# Mutating a minibinder against a resolvase-like protein

The binder covers a mostly helical surface of a resolvase-like protein from Anaeromyxobacter dehalogenans, running from a hydrophobic stretch into a more polar, charged one. It has 71 residues and meets the target with two helices. All structures and binding effects here are computed, and none has been measured in a laboratory.

Target sequence: MKRTYDARMASRPEAACYLRVSSIDGRQTVENQRADVARLAEARGFAPVFYEEQGSAKKKRPVLDRLMEDARTGRVRAVVVVALDRLDRDMRECINRIAKLDGYGCRVLSVRESWVEDAGQTRGLLVGIFGWMAEMERANLIARTKAGLARARREGKQLGRPRALLPVEVKKLRALIAGGMSQRKAAEVVGCKESTARLALKRGAA

Starting binder: RSKEIEALITIIKPLKKFLKRQRKRFRKRKRKGKVNREETIFYTITTTIATIIIKIVTLLLLTTIIRERRR

Co-folded model of the target and the binder:
Amino acid sequence: MKRTYDARMASRPEAACYLRVSSIDGRQTVENQRADVARLAEARGFAPVFYEEQGSAKKKRPVLDRLMEDARTGRVRAVVVVALDRLDRDMRECINRIAKLDGYGCRVLSVRESWVEDAGQTRGLLVGIFGWMAEMERANLIARTKAGLARARREGKQLGRPRALLPVEVKKLRALIAGGMSQRKAAEVVGCKESTARLALKRGAA
Amino acid sequence: RSKEIEALITIIKPLKKFLKRQRKRFRKRKRKGKVNREETIFYTITTTIATIIIKIVTLLLLTTIIRERRR
């Protein structure tokens, strides 16, 4: 049974001030960004709570992931950044994140891109258009992937080429044969043609 | 410049790039003989909608600029 502290009874709602810092950034620059996002949060009636991510070339951002979860559960009511590129370098992905935060009832504020907060009905139009573009790109990728797999299966079947076995399937095949099972029966148990099994056993003799 | 103008400008360039990419991808696939009827219909609808959206956003941008010049 989870217990919840009633921190939401504080006088001001909390805003997640997200910073991505790196060892290349000077201490003064990081402190200026921190002050800028805190000032914006306070100007909008929020209590700033800092979410600081160590900048690296890595794609993983565990602090941002935790921030998104805190927004989903209502622990923070706003997200504040110095610039939208802190959320994602791709503007389309930035808009997608903004749309998710909107769905959670969480405001998005940016020091540099003031339109994010207050573009009126035009912001909703932008979110819809970027969302539509992203969905069309995803659907196109899925369709191309499915067509490519179907084509490979037809070409492999037409040429009679055996399908490659996964490493775990080769291991099982070898174990069955080591236990005294014929190659033909071992191939049937694994779900491949005897020629495929023979080729895989030949490669693995080294 | 108003926040509405900045928001509209923010969408126009990516939307034009999206349309250009859809056209380039479809033409390449058609030359390779990989396009079926269903893909052609999807491409036509997608690019038509994108073209209409670009025209609407451009018109909104122009009318907003004209409205702000009259102030």

Below, residues numbered 90 or higher belong to the target, and lower numbers to the binder. Each mutant is made from the running best, initially the starting binder, and compared with it.

## The central face

Q: What does L8F/L15F do to affinity for the target?

A: It sharply reduces predicted affinity, and the pair is dropped. On helix 1, L8 rests against T122 and L15 against I129 and M133. The mutant has no reliable modelled pose. Rigid rings may crowd spaces that suit leucine, but neither mutation can be blamed individually.

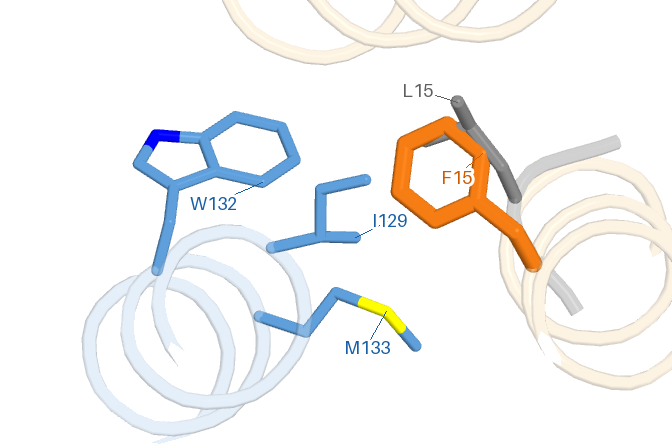
L15F near target I129, W132 and M133, with the old side chain gray, the new one orange and target residues blue. Only one of the repeated predictions is pictured each time, with dashes for its possible hydrogen bonds; a bond that most other predictions lack is treated as absent in the text.

Q: How does R25H/V57T stack up against the running best?

A: Far behind it in predicted binding, so it is discarded. R25 on helix 1 forms a salt bridge with E137 and lies against R144, while V57 on helix 2 grazes I129. Shorter, mostly neutral histidine could forfeit the bridge, but the mutant's placement is too uncertain to tell, and the polar threonine may also matter.

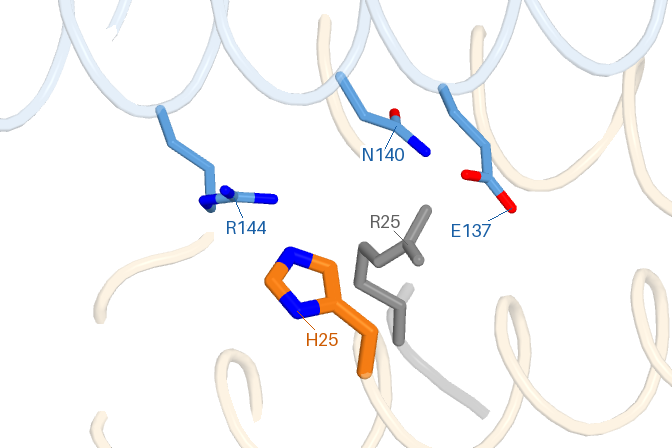
R25H near target E137, N140 and R144.

Q: Would I11L/R21E be a step backward?

A: No, the prediction is more like standing still, and the running best stays. On helix 1, L11 keeps isoleucine's contacts with L126, I129 and F130. E21 turns a like-charge encounter with R92 into a salt bridge, but sits near the negative E137, and F18 loses M136. These effects may cancel.

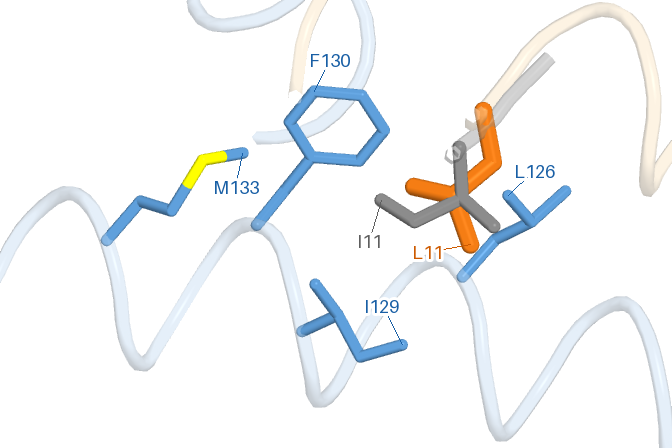
I11L near target L126, I129, F130 and M133.

Q: What happens to binding with F18N/A50Y?

A: Predicted binding falls steeply, and neither mutation is kept. F18 on helix 1 nestles among W132, M133, M136 and E137, and A50 on helix 2 also meets W132. No dependable pose emerges. Asparagine gives up a broad nonpolar surface and tyrosine adds bulk at a close contact, so either could be responsible.

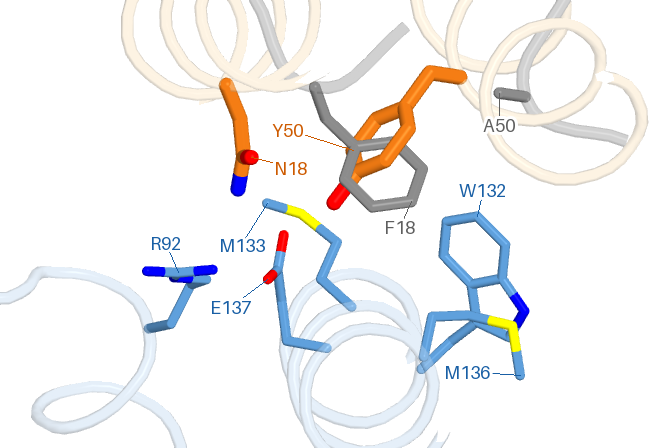
F18N/A50Y near target R92, W132, M133, M136 and E137.

## The patches around target W115 and A139

Q: What does A7I do to affinity?

A: It reduces predicted affinity and is set aside. A7 on helix 1 touches W115, T122 and L126. Isoleucine offers more hydrophobic surface, yet this mutant cannot be placed with confidence, so there are no new contacts to explain the loss.

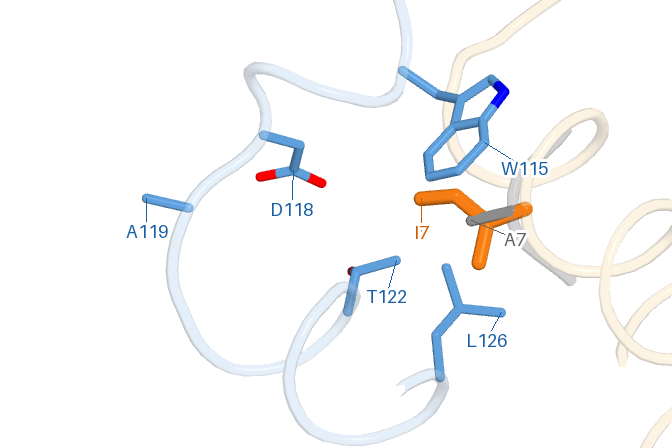
A7I near target W115, D118, A119, T122 and L126.

Q: How does E4D/F42L compare with the running best?

A: Ahead of it in predicted binding, and it becomes the running best. On helix 1, E4 only brushes A119 and T122, whereas the shorter D4 hydrogen-bonds to T122. On helix 2, position 42 moves from M136 to A139. E38 and E39 gain contact with A143, and E39 with R144, though F18 loses M136. The smaller leucine may let helix 2 settle closer, but the credit belongs to the pair.

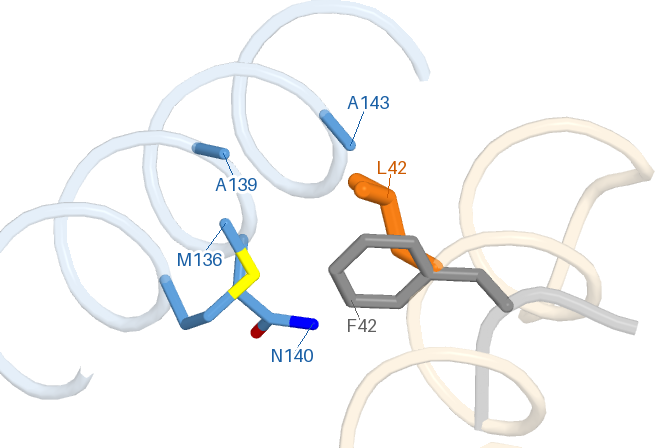
F42L near target M136, A139, N140 and A143.

Q: Would A7I/P14E be a step backward?

A: No, it is a predicted step forward, and both mutations are carried on. In the running best, A7 touches only W115, while I7 also reaches T122, R123 and L126. E14 keeps proline's contact with F130 and adds M91, and removing proline may regularize helix 1. Some contacts go, including the salt bridge from K3 to D118. Since A7I alone fared worse earlier, its value may depend on E14 or on the inherited D4 and L42.

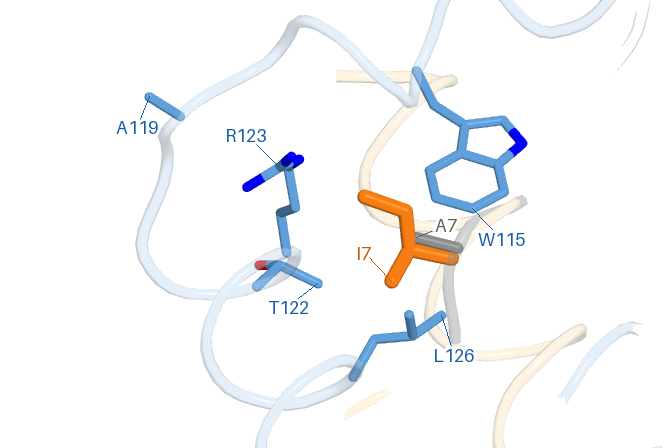
A7I near target W115, A119, T122, R123 and L126.

Q: What happens to binding if L42E is introduced?

A: Predicted binding decreases, so L42 stays. This helix 2 leucine now lies against A139 and N140, whereas glutamate finds no lasting partner. Q22 and R25 also lose their hydrogen bond and salt bridge to E137, although F18 regains M136 and R25 meets N140. A charged group appears to be a poor substitute for compact nonpolar packing here.

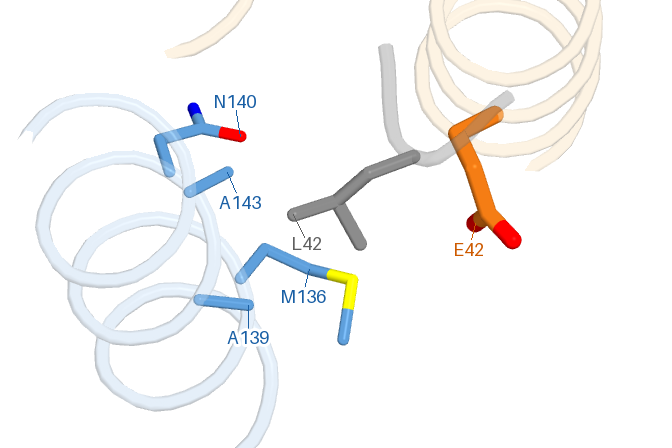
L42E near target M136, A139, N140 and A143.

Q: What does T10I do to affinity?

A: It raises predicted affinity, giving a new running best. T10 on helix 1 touches L126, while I10 packs against M91 and W115. Farther away, E39 picks up R144. Isoleucine keeps threonine's branched shape but replaces the hydroxyl with hydrocarbon, which probably suits the methionine and tryptophan better.

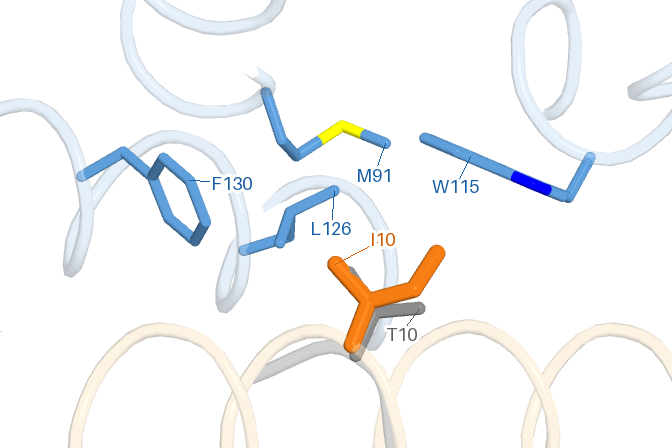
T10I near target M91, W115, L126 and F130.

## Around target W132 and the binder's outer positions

Q: How does E6G/F18W stack up against the running best?

A: Behind it in predicted binding, and it is not adopted. On helix 1, G6 loses glutamate's contact with W115. W18 retains W132, M133 and E137, adds M136 and hydrogen-bonds to E137, but L15 loses I129 and T46 loses W132. The larger ring may displace its neighbours, or glycine may loosen the helix.

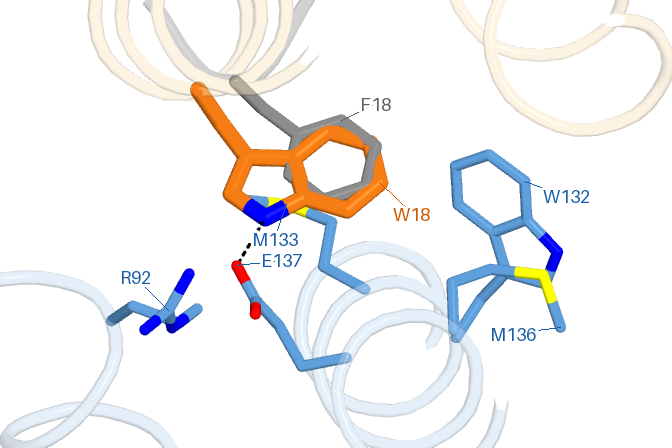
F18W near target R92, W132, M133, M136 and E137.

Q: Would T44I be a step backward?

A: No, predicted binding holds about steady, and T44 stays. Neither side chain at this helix 2 position has a sustained target contact, so the extra hydrophobic surface has nothing on the target to cover. E39 lets go of R144 at no evident cost.

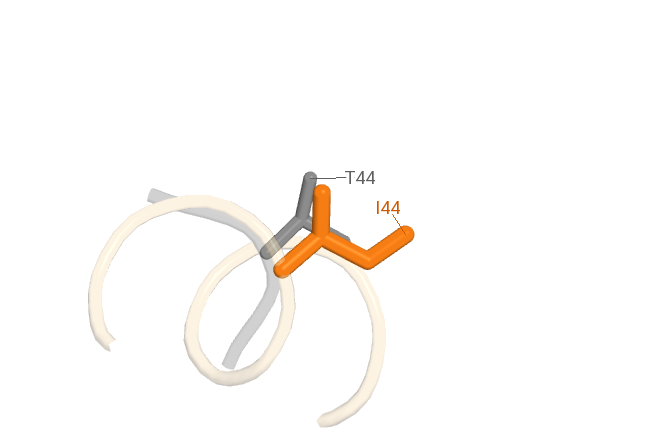
T44I, with no target residue close enough to be drawn.

Q: What happens to binding with I5T?

A: Predicted binding stays put, as does the running best. Position 5 on helix 1 has no steady hold on the target as either isoleucine or threonine, which probably explains why its polarity matters so little.

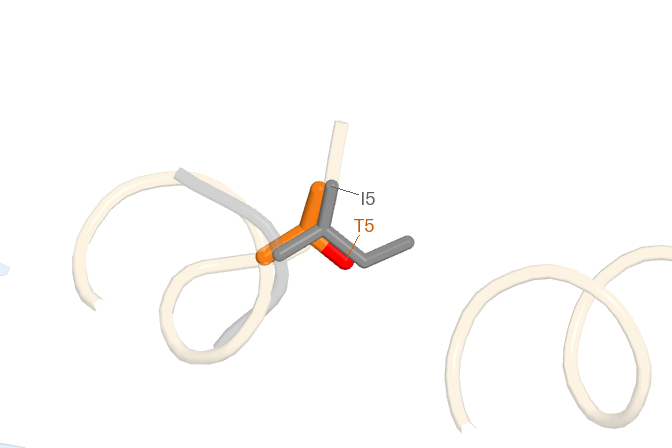
I5T, with no target residue close enough to be drawn.

Q: What does R21Y do to affinity?

A: It leaves predicted affinity about the same and is not kept. R21 on helix 1 lies against R92 despite their shared positive charge. Tyrosine removes both the repulsion and the packing, and only skims E137. Meanwhile R25 gains N140 and E39 loses R144. Together with the earlier R21E pair, this suggests a tolerant position.

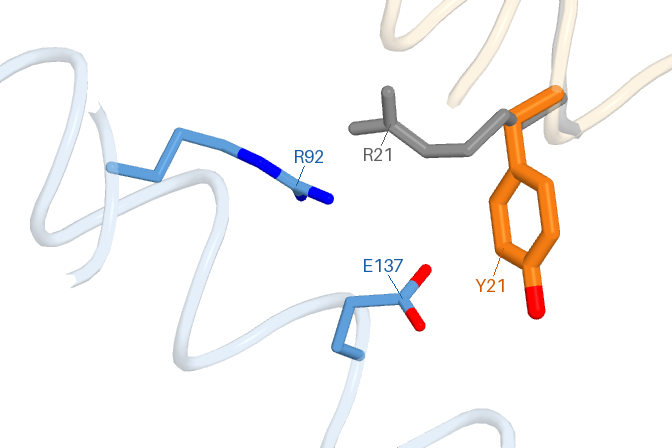
R21Y near target R92 and E137.

Q: How does I53M compare with the running best?

A: Roughly level in predicted binding, so I53 remains. At this helix 2 position, flexible methionine meets I129 and W132 just as branched isoleucine does. Either nonpolar shape seems able to cover the spot.

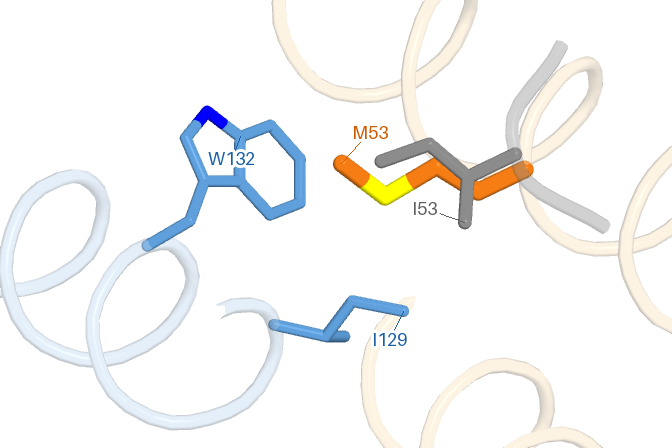
I53M near target I129 and W132.

## From target T122 to R151

Q: Would I11Y/E39Q be a step backward?

A: Yes, predicted binding worsens greatly, and the pair is dropped. I11 on helix 1 sits among L125, L126 and I129, while E39 on helix 2 meets A143 and R144. The mutant yields no trustworthy pose. Tyrosine may be too large or polar for a site that accepted leucine, though losing the negative charge near R144 could contribute.

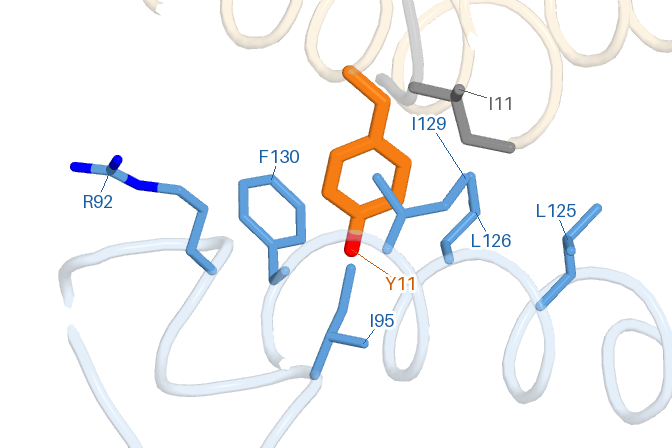
I11Y near target R92, I95, L125, L126, I129 and F130.

Q: What happens to binding with K34M?

A: Predicted binding hardly moves, and K34 is retained. In the binder's loop, lysine just grazes A147, and methionine grazes A147 and R151. Such glancing contacts probably contribute little, with or without a charge.

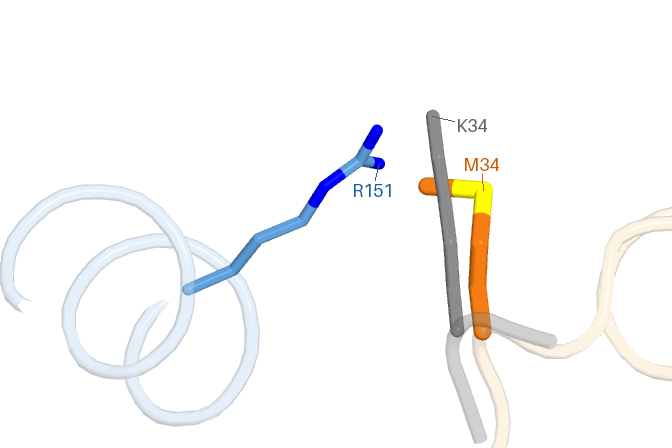
K34M near target R151.

Q: What does R1K/L8Q do to affinity?

A: Predicted affinity is essentially unchanged, so neither mutation is carried forward. Position 1, at the binder's tip, has no stable target contact either way. On helix 1, Q8 touches T122 more lightly than leucine does, while K3 gains contact with D118. Leucine's packing here therefore looks dispensable.

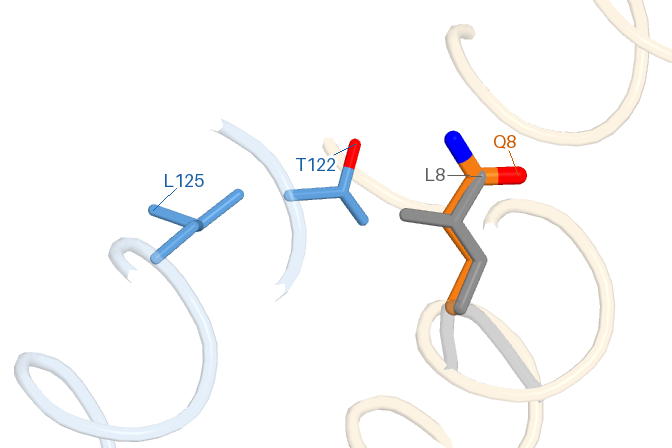
L8Q near target T122 and L125.

Q: How does K34I stack up against the running best?

A: About level in predicted binding, and the running best stands. Isoleucine packs against R151, where lysine only brushes A147. As with methionine, removing the charge from this loop position brings no clear gain.

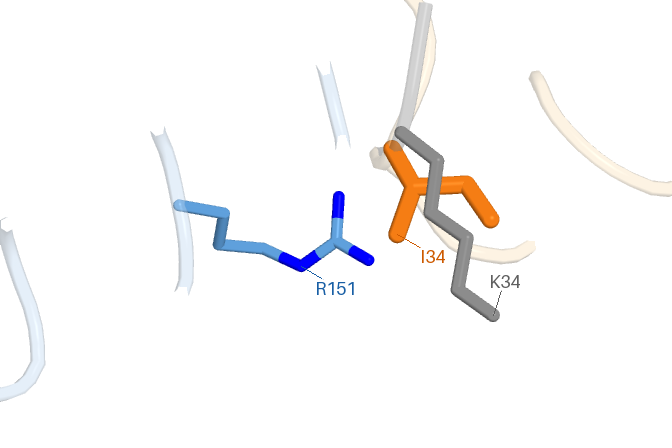
K34I near target R151.

## The whole interface

The overall best design carries E4D/A7I/T10I/P14E/F42L. Its predicted binding is far better than the starting binder's, and its interface is modelled with confidence.

Final binder: RSKDIEILIIIIKELKKFLKRQRKRFRKRKRKGKVNREETILYTITTTIATIIIKIVTLLLLTTIIRERRR

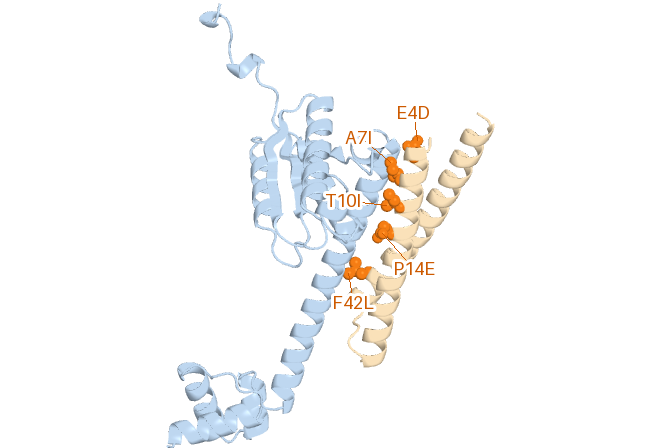
The final complex, with the target pale blue, the binder pale orange and side chains that differ from the start shown as orange spheres.

The predictions favor medium-sized nonpolar side chains along the target's hydrophobic stretch. The clearest cases, each tested alone, are binder I10 against M91 and W115, and L42 against A139 and N140. I7 fits between W115 and L126, but is favored only in a design that also has D4, E14 and L42. I11, L15 and F18 cover the surface from L125 to M133, while T46, I49, A50 and I53 gather around W132. Leucine appears acceptable at 11, and methionine at 53.

Polar partners flank this core in the model: D4 hydrogen-bonds to T122, and Q22 and R25 engage E137. Binder positions 1, 5, 21, 34 and 44 tolerate the replacements tried, with no predicted gain.

The predictions argue against glutamate at 42. They also suggest caution with larger aromatic rings at 8, 11, 15, 18 and 50, and with giving up F18 or R25, although those warnings all come from paired mutations.